The target is a TFIIB-type zinc ribbon-containing protein, or possibly one domain of it. The site spans the strands and loops near its N-terminus and several helices further along the chain.

Target sequence: MKIRGERECKECGTRWSYYETGSVGCPACGSLHSVGVDDRTEHTDLQVTFDLTAIRNAIDDQPIDDLAEQAREECREYVRRRGFVNAGTLRELDDDYLAANELLHVADIVRREIDLEEREELYFLSLLRDADGGGPRSDDGQRPPAEEVPPGLRSARGLAAANAVRDYRRDVRTWAADRDLTAAERGALETLGEHVTRIRMLDGDVDPRTAHRLIEAARDLANGLRGDELAFTRARDRLEDLEFGTGGSDGRFGD

Starting design, a helical minibinder: MKYSEEVKKIIKSILESLRDLLEEYIKNDGDFDYVESEFELIFDDAYEIFQKKYGISYSEYDSLEFKLEMALYDLDEEKFDEILEDFLR

Modelled complex:
Amino acid sequence: MKIRGERECKECGTRWSYYETGSVGCPACGSLHSVGVDDRTEHTDLQVTFDLTAIRNAIDDQPIDDLAEQAREECREYVRRRGFVNAGTLRELDDDYLAANELLHVADIVRREIDLEEREELYFLSLLRDADGGGPRSDDGQRPPAEEVPPGLRSARGLAAANAVRDYRRDVRTWAADRDLTAAERGALETLGEHVTRIRMLDGDVDPRTAHRLIEAARDLANGLRGDELAFTRARDRLEDLEFGTGGSDGRFGD
Amino acid sequence: MKYSEEVKKIIKSILESLRDLLEEYIKNDGDFDYVESEFELIFDDAYEIFQKKYGISYSEYDSLEFKLEMALYDLDEEKFDEILEDFLR
């Protein structure tokens, strides 16, 4: 989600503040055909809290389809409002954003699945319990480890990671617009985007370890752009590893 | 998949916005980061309308958004109609 200023409807000419409406849709005529008329801001996020407590409290009282719909709404609202540029500072791609993206995709599957497997249901409930920071934070954060991802939910893990990294990369480019990036730095951002696109073209159906490596590459790249030269070197190495083998670390360079 | 005439009109409005953005970029040798930023804003609001009023799944929305995003990166305005027709089937 990006913070947006004044907008103008191209259908009827009405002007409004995105800060007041929260929408690019024209309040007078309903058209989505509008443009921003202000300079871009140094903020891409709105103030938002990711809190699943009310939904967790309803676990014993509501069917899983209703829990999944509520989780989807909460995660979507968080993801759409959350950004990574705040007062000219680039924030981290943190575990809250990754977990919200994954719960969003998993909840969509759970809502639609006619014959939901027990393993998939337990995975959804695990995310609902932990996604908003109920457990200790780690590199994989508030989500089950890669080896615990059910086969029917591989696409959710892959798309969540790819979409989160896509959003992060867009904000990194916004943050970097006033900076003199080297050709190597610009190339690394471009390569990261190519890997995001490749995973999305596969509908996220990649090894969950590949999804994790994409996230690590994005985090190291951002740290590198902030001035950590060792992180930049790691980011380039990770991007190269992804280029030679999307689908699993053990079989990346098959003989 | 078949959708109401109201959904088709909303999608057509989105396509008009995308065409305007792409034409401005091409004509003015513009900032493609701005085009991407506006694309994201349009689709954030479009999802709210599609889900709340028409019940389209998040996966259907995400797939449509991705295909249009790829056509935008390719500067392939003609593909917008093709993608819309496929989505509405």

All structures and changes in binding here come from computation, not measurement. Each candidate is made from, and compared with, the best design so far, which I call the template. Mutated residues are always the binder's, and the partners they touch are the target's.

The first candidate changes Phe39 to Tyr, Asp44 to Ser and Glu48 to Asp, all in helix 2. Phe39 has no lasting partner, while Asp44 and Glu48 form salt bridges with Arg76 and Arg80, respectively. In the prediction, this seems to hurt binding. Tyr39 still finds no partner, Ser44 hydrogen-bonds to Arg80 and the shorter Asp48 hardly reaches it. Losing both salt bridges is the likely cost.

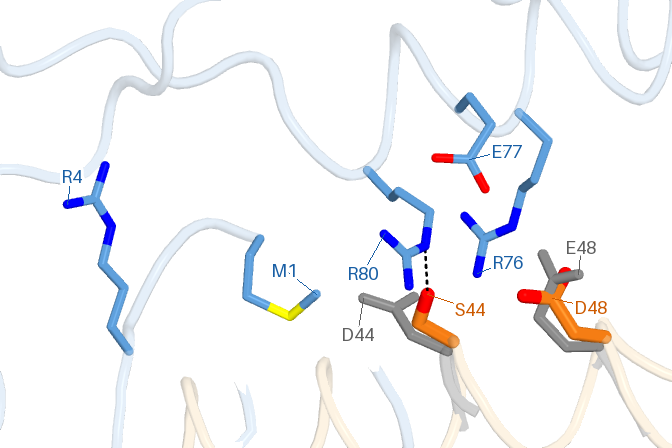
Asp44 to Ser and Glu48 to Asp near the target's Arg76 and Arg80, with old side chains gray, new ones orange and target residues blue. Dashes in these pictures mark polar contacts in a single prediction; a bond that most other predictions lack is treated as absent in the text.

Next come Glu16 to Asn, Asp45 to Ser and Ser63 to Arg. Glu16 sits near the like-charged Glu11, Asp45 hydrogen-bonds to the Ser23 to Gly25 loop, and Ser63 has no regular partner. This variant looks like a better binder in the model and becomes the template. Asn16 rests against His33, Ser45 keeps the bonds to Ser23 and Val24, and Arg63 pairs with Asp203. Relieved repulsion and the added salt bridge could both help, but their effects can't be separated.

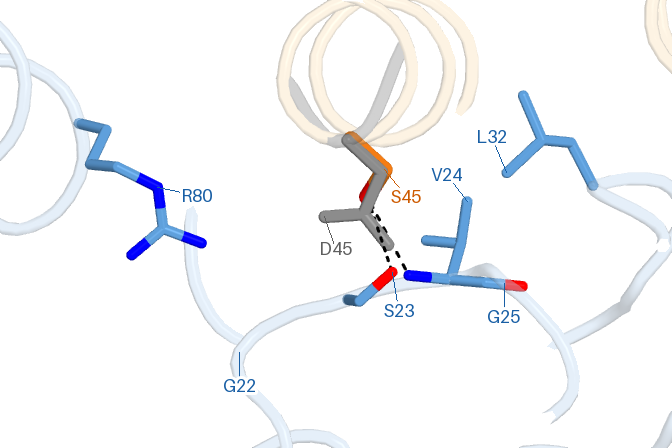
Asp45 to Ser beside the target's Ser23, Val24 and Gly25.

Now take Tyr34 to Val and Glu40 to Lys. Tyr34 grazes Arg40, while Glu40 touches Lys2 and bridges to Arg170 but lies close to Asp167. Going by the computation, the pair probably improves binding, so both are carried forward. The Val34 backbone hydrogen-bonds to Arg40, and Lys40 lies against Met1 and Arg170, despite the latter's positive charge. The binder's Ser37 and Leu41 also gain contacts with the target's first residues, so a closer fit there may outweigh the lost salt bridges to Arg170.

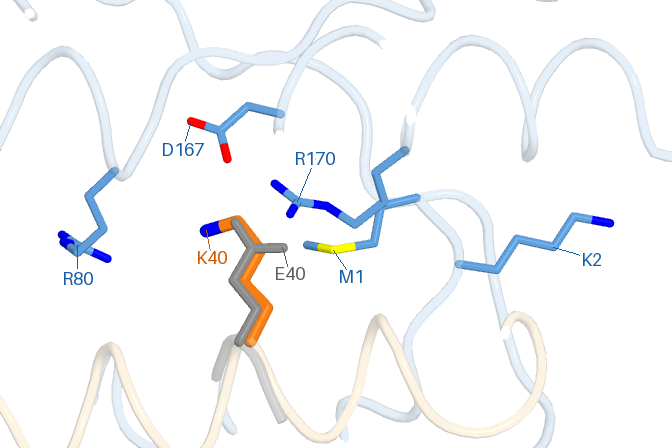
Glu40 to Lys among the target's Met1, Lys2, Asp167 and Arg170.

The following candidate has Ser13 to Gln, Tyr54 to Phe and Glu65 to Ser. Ser13 nestles against Ser31 and Leu32, Tyr54 has no persistent contact, and Glu65 only brushes Arg166. This is predicted to be a weaker binder than the template. Gln13 keeps its partners and adds His33, while the other two make no firm contact. The cause may lie elsewhere, since the binder's Glu38 loses its salt bridge to Arg7.

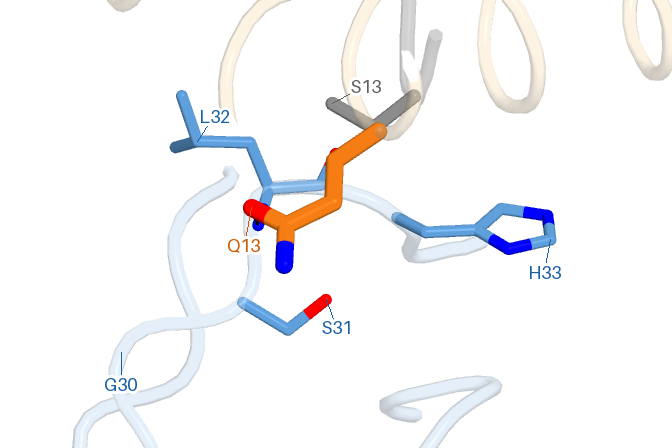
Ser13 to Gln by the target's Ser31, Leu32 and His33.

Ala46 to Val comes with Asp62 to Ala. Ala46 lightly touches Leu32, and Asp62, in helix 3, hydrogen-bonds to Asn163. In this model, the mutations appear to leave the binder much worse at binding. No reliable placement emerges, so there are no new contacts to read. Alanine can't make that side-chain bond and valine may crowd its neighbors, but both explanations are guesses.

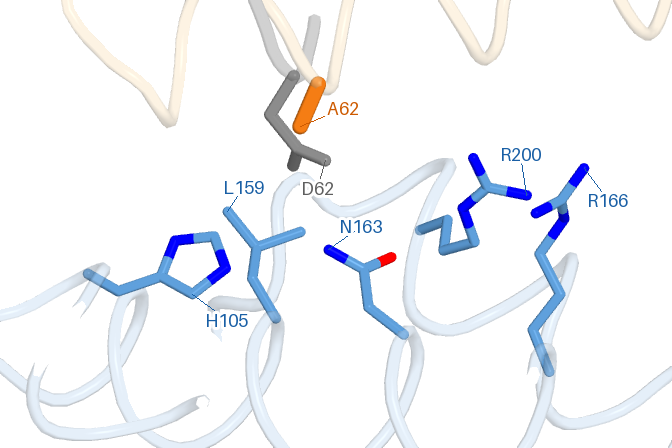
Asp62 to Ala near the target's Asn163, Arg166 and Arg200.

In helix 1, consider Ser17 to Asp with Asp20 to Asn. Ser17 hydrogen-bonds to the Leu32 backbone, and Asp20 engages Lys10 and His33. This seems to hurt predicted binding badly. Asp17 hardly meets Leu32, Asn20 loses both partners, and the binder shifts. Moving the negative charge a turn along the helix apparently can't replace the pairing with Lys10.

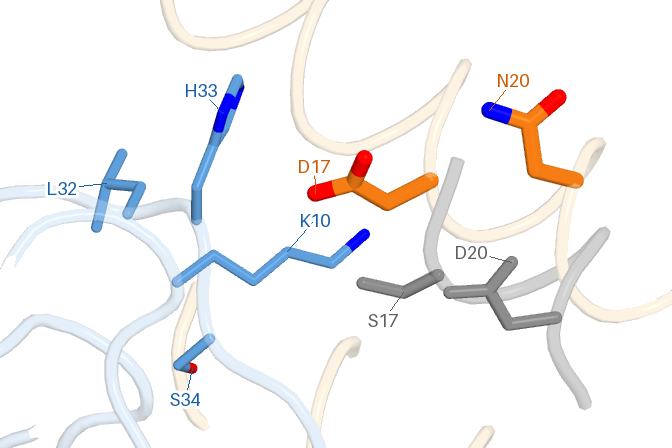
Ser17 to Asp and Asp20 to Asn near the target's Lys10, Leu32 and His33.

Another candidate changes Ile49 to Leu and Phe66 to His. Ile49 leans on Leu32, and Phe66 covers Thr197, Arg200 and Met201. The modelled variant looks like a far worse binder than the template. Leu49 only skims Leu32, and His66 holds none of its partners. A smaller, more polar ring presumably suits that patch poorly, though either mutation could be responsible.

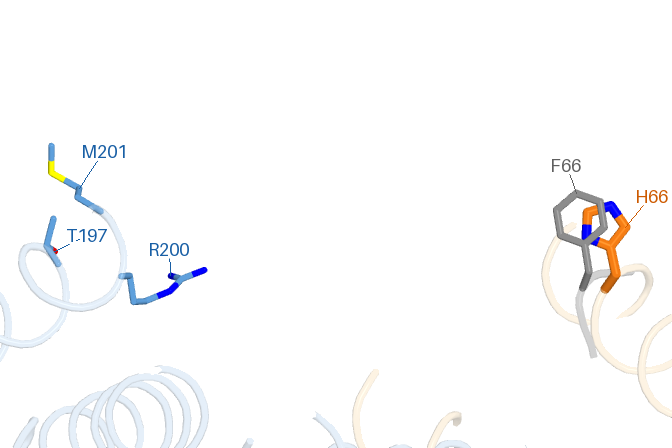
Phe66 to His facing the target's Thr197, Arg200 and Met201.

Then there is Ser37 to Ala with Phe66 to Leu. Ser37 touches Met1 and hydrogen-bonds to the Lys2 backbone, and Phe66 sits on the patch just described. The calculation says this probably impairs binding. Ala37 retains Met1 but not the hydrogen bond, and Leu66 reaches Arg200 and Met201 but not Thr197. Leucine is hydrophobic enough, but may be too small to cover the surface.

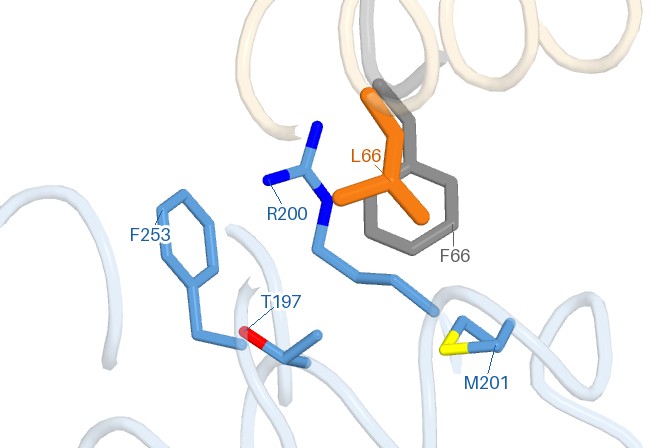
Phe66 to Leu against the target's Thr197, Arg200 and Met201.

Ser17 to Phe and Glu65 to Lys replace a hydrogen bond to Leu32 and a marginal contact with Arg166. The expected result is a much weaker binder. Phe17 lies against His33 and Ser34 without that bond, Lys65 finds no partner, and the binder moves out of its previous position. The ring may be too bulky, and lysine may be unwelcome near arginine.

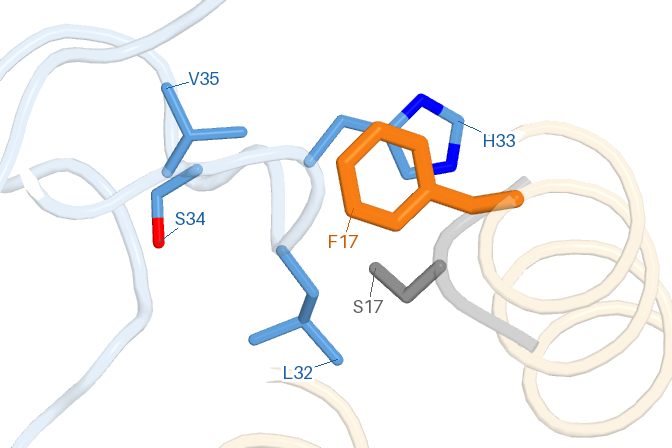
Ser17 to Phe beside the target's Leu32, His33 and Ser34.

The next set is Ser17 to Gln, Val34 to Leu and Glu48 to Leu. In the template, these residues bond to Leu32, Arg40 and Arg76, respectively. In this model, the set appears to leave the binder far worse at binding. Gln17 keeps its bond and adds His33, but both leucines make only glancing contacts. The lost bonds to the arginines may matter, as may the binder's Ser13 slipping off Ser31 and Leu32.

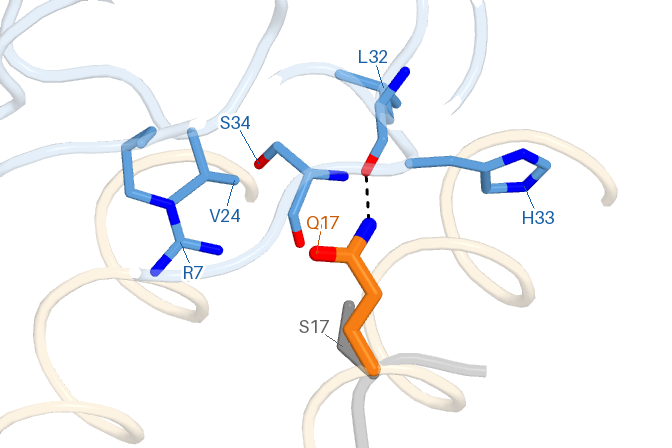
Ser17 to Gln near the target's Leu32, His33 and Ser34.

Asp33 to Glu, Phe66 to Leu and Glu69 to Asp come together. Asp33 pairs with Arg173, Phe66 covers the Met201 patch, and Glu69 pairs with Arg200. As computed, this seems to hurt binding severely. Glu33 keeps its salt bridge, but Leu66 again misses Thr197, and Asp69 loses Arg200. The same charge on a shorter side chain apparently falls short at position 69.

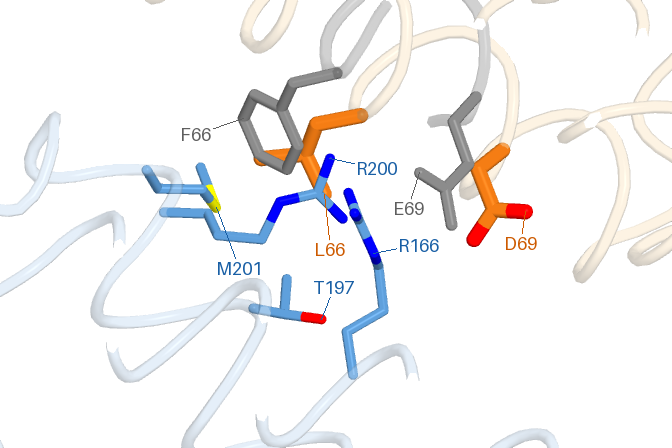
Phe66 to Leu and Glu69 to Asp by the target's Thr197, Arg200 and Met201.

Back in helix 2 are Leu41 to Met, Ser45 to Gln and Ile49 to Lys. Leu41 sits against Ile3, Tyr18 and Val24, Ser45 bonds to Ser23 and Val24, and Ile49 touches Leu32. In the prediction, this variant looks like a much worse binder. Yet Met41 keeps the same partners, Gln45 bonds to Gly22 and Ser23, and Lys49 adds a bond to Gly30. The contacts don't explain the drop, though burying a lysine beside Leu32 could be costly.

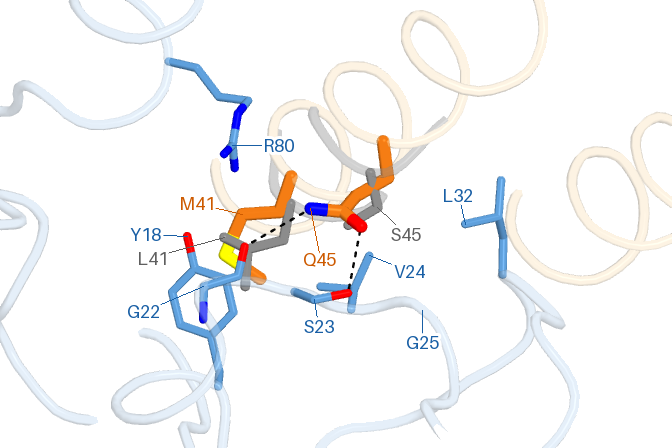
Leu41 to Met and Ser45 to Gln near the target's Tyr18, Ser23 and Val24.

Now consider Glu24 to Met, Ala46 to Ser and Glu69 to His. Glu24 has no regular partner, Ala46 grazes Leu32, and Glu69 bridges to Arg200. By the model's account, these probably impair binding. None of the new residues holds a contact. The binder's Asp62 picks up Arg200, but that apparently doesn't offset the losses, which include Ser13's hold on the Leu32 loop.

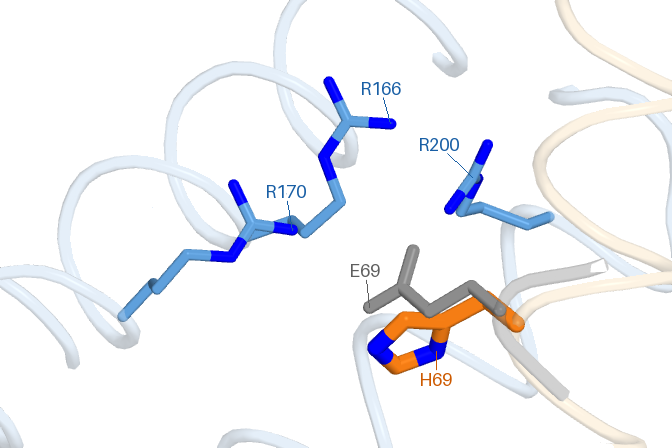
Glu69 to His near the target's Arg166, Arg170 and Arg200.

Ser17 to Thr and Glu69 to Asn alter the residues that bond to Leu32 and Arg200. This variant is predicted to be a weaker binder than the template. Thr17 hydrogen-bonds to the backbone of Leu32, His33 and Ser34, but Asn69 has no lasting partner. The missing salt bridge is a plausible cause, in line with the Asp and His variants, though threonine isn't tested alone.

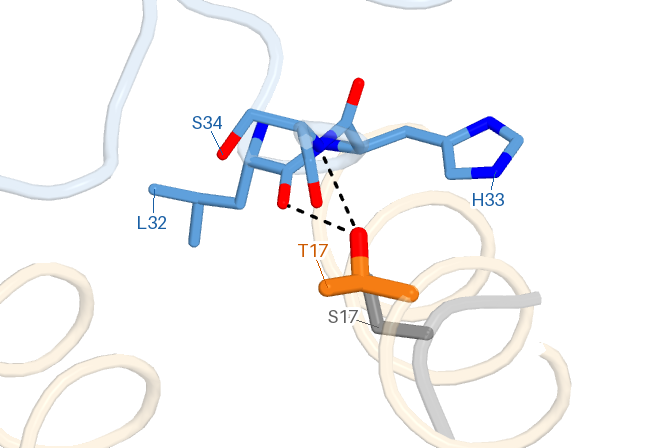
Ser17 to Thr beside the target's Leu32, His33 and Ser34.

The best design overall is therefore the third candidate, carrying Glu16 to Asn, Tyr34 to Val, Glu40 to Lys, Asp45 to Ser and Ser63 to Arg. It is predicted to bind better than the start, with a confidently modelled interface.

Final design: MKYSEEVKKIIKSILNSLRDLLEEYIKNDGDFDVVESEFKLIFDSAYEIFQKKYGISYSEYDRLEFKLEMALYDLDEEKFDEILEDFLR

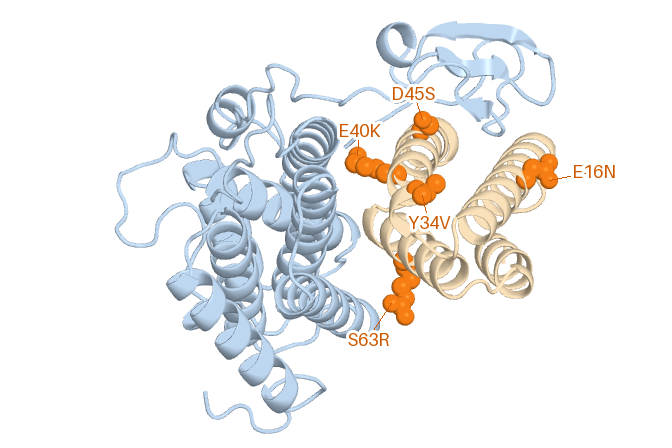
The final complex, with the target pale blue, the binder pale orange and side chains that differ from the start as orange spheres.

So what does this target want? Since mutations always come in groups, these are inferences. The predictions favor acidic binder residues facing the target's basic ones: Asp20 for Lys10, Asp33 for Arg173, Glu38 for Arg7, Asp44 and Glu48 for Arg76, and the long Glu69 for Arg200. Acid isn't favored everywhere, though, as the best design has Asn16 near the target's Glu11, Arg63 opposite its Asp203, and Lys40 by its N-terminus.

They also favor hydrophobic side chains that fit: Phe66 over the Met201 patch, Ile49 on Leu32, and Leu41 against Ile3, Tyr18 and Val24. Small serines at binder positions 13, 17, 37 and 45 bond to the target's backbone, while Tyr58, Ser59 and Asp62 hold helix 3 against the target's Asp108 and Asn163. The predictions argue against shortening or neutralizing the acids at 20, 44, 48, 62 and 69, shrinking Phe66, or adding bulk along the target's Ser23 and Leu32 loops.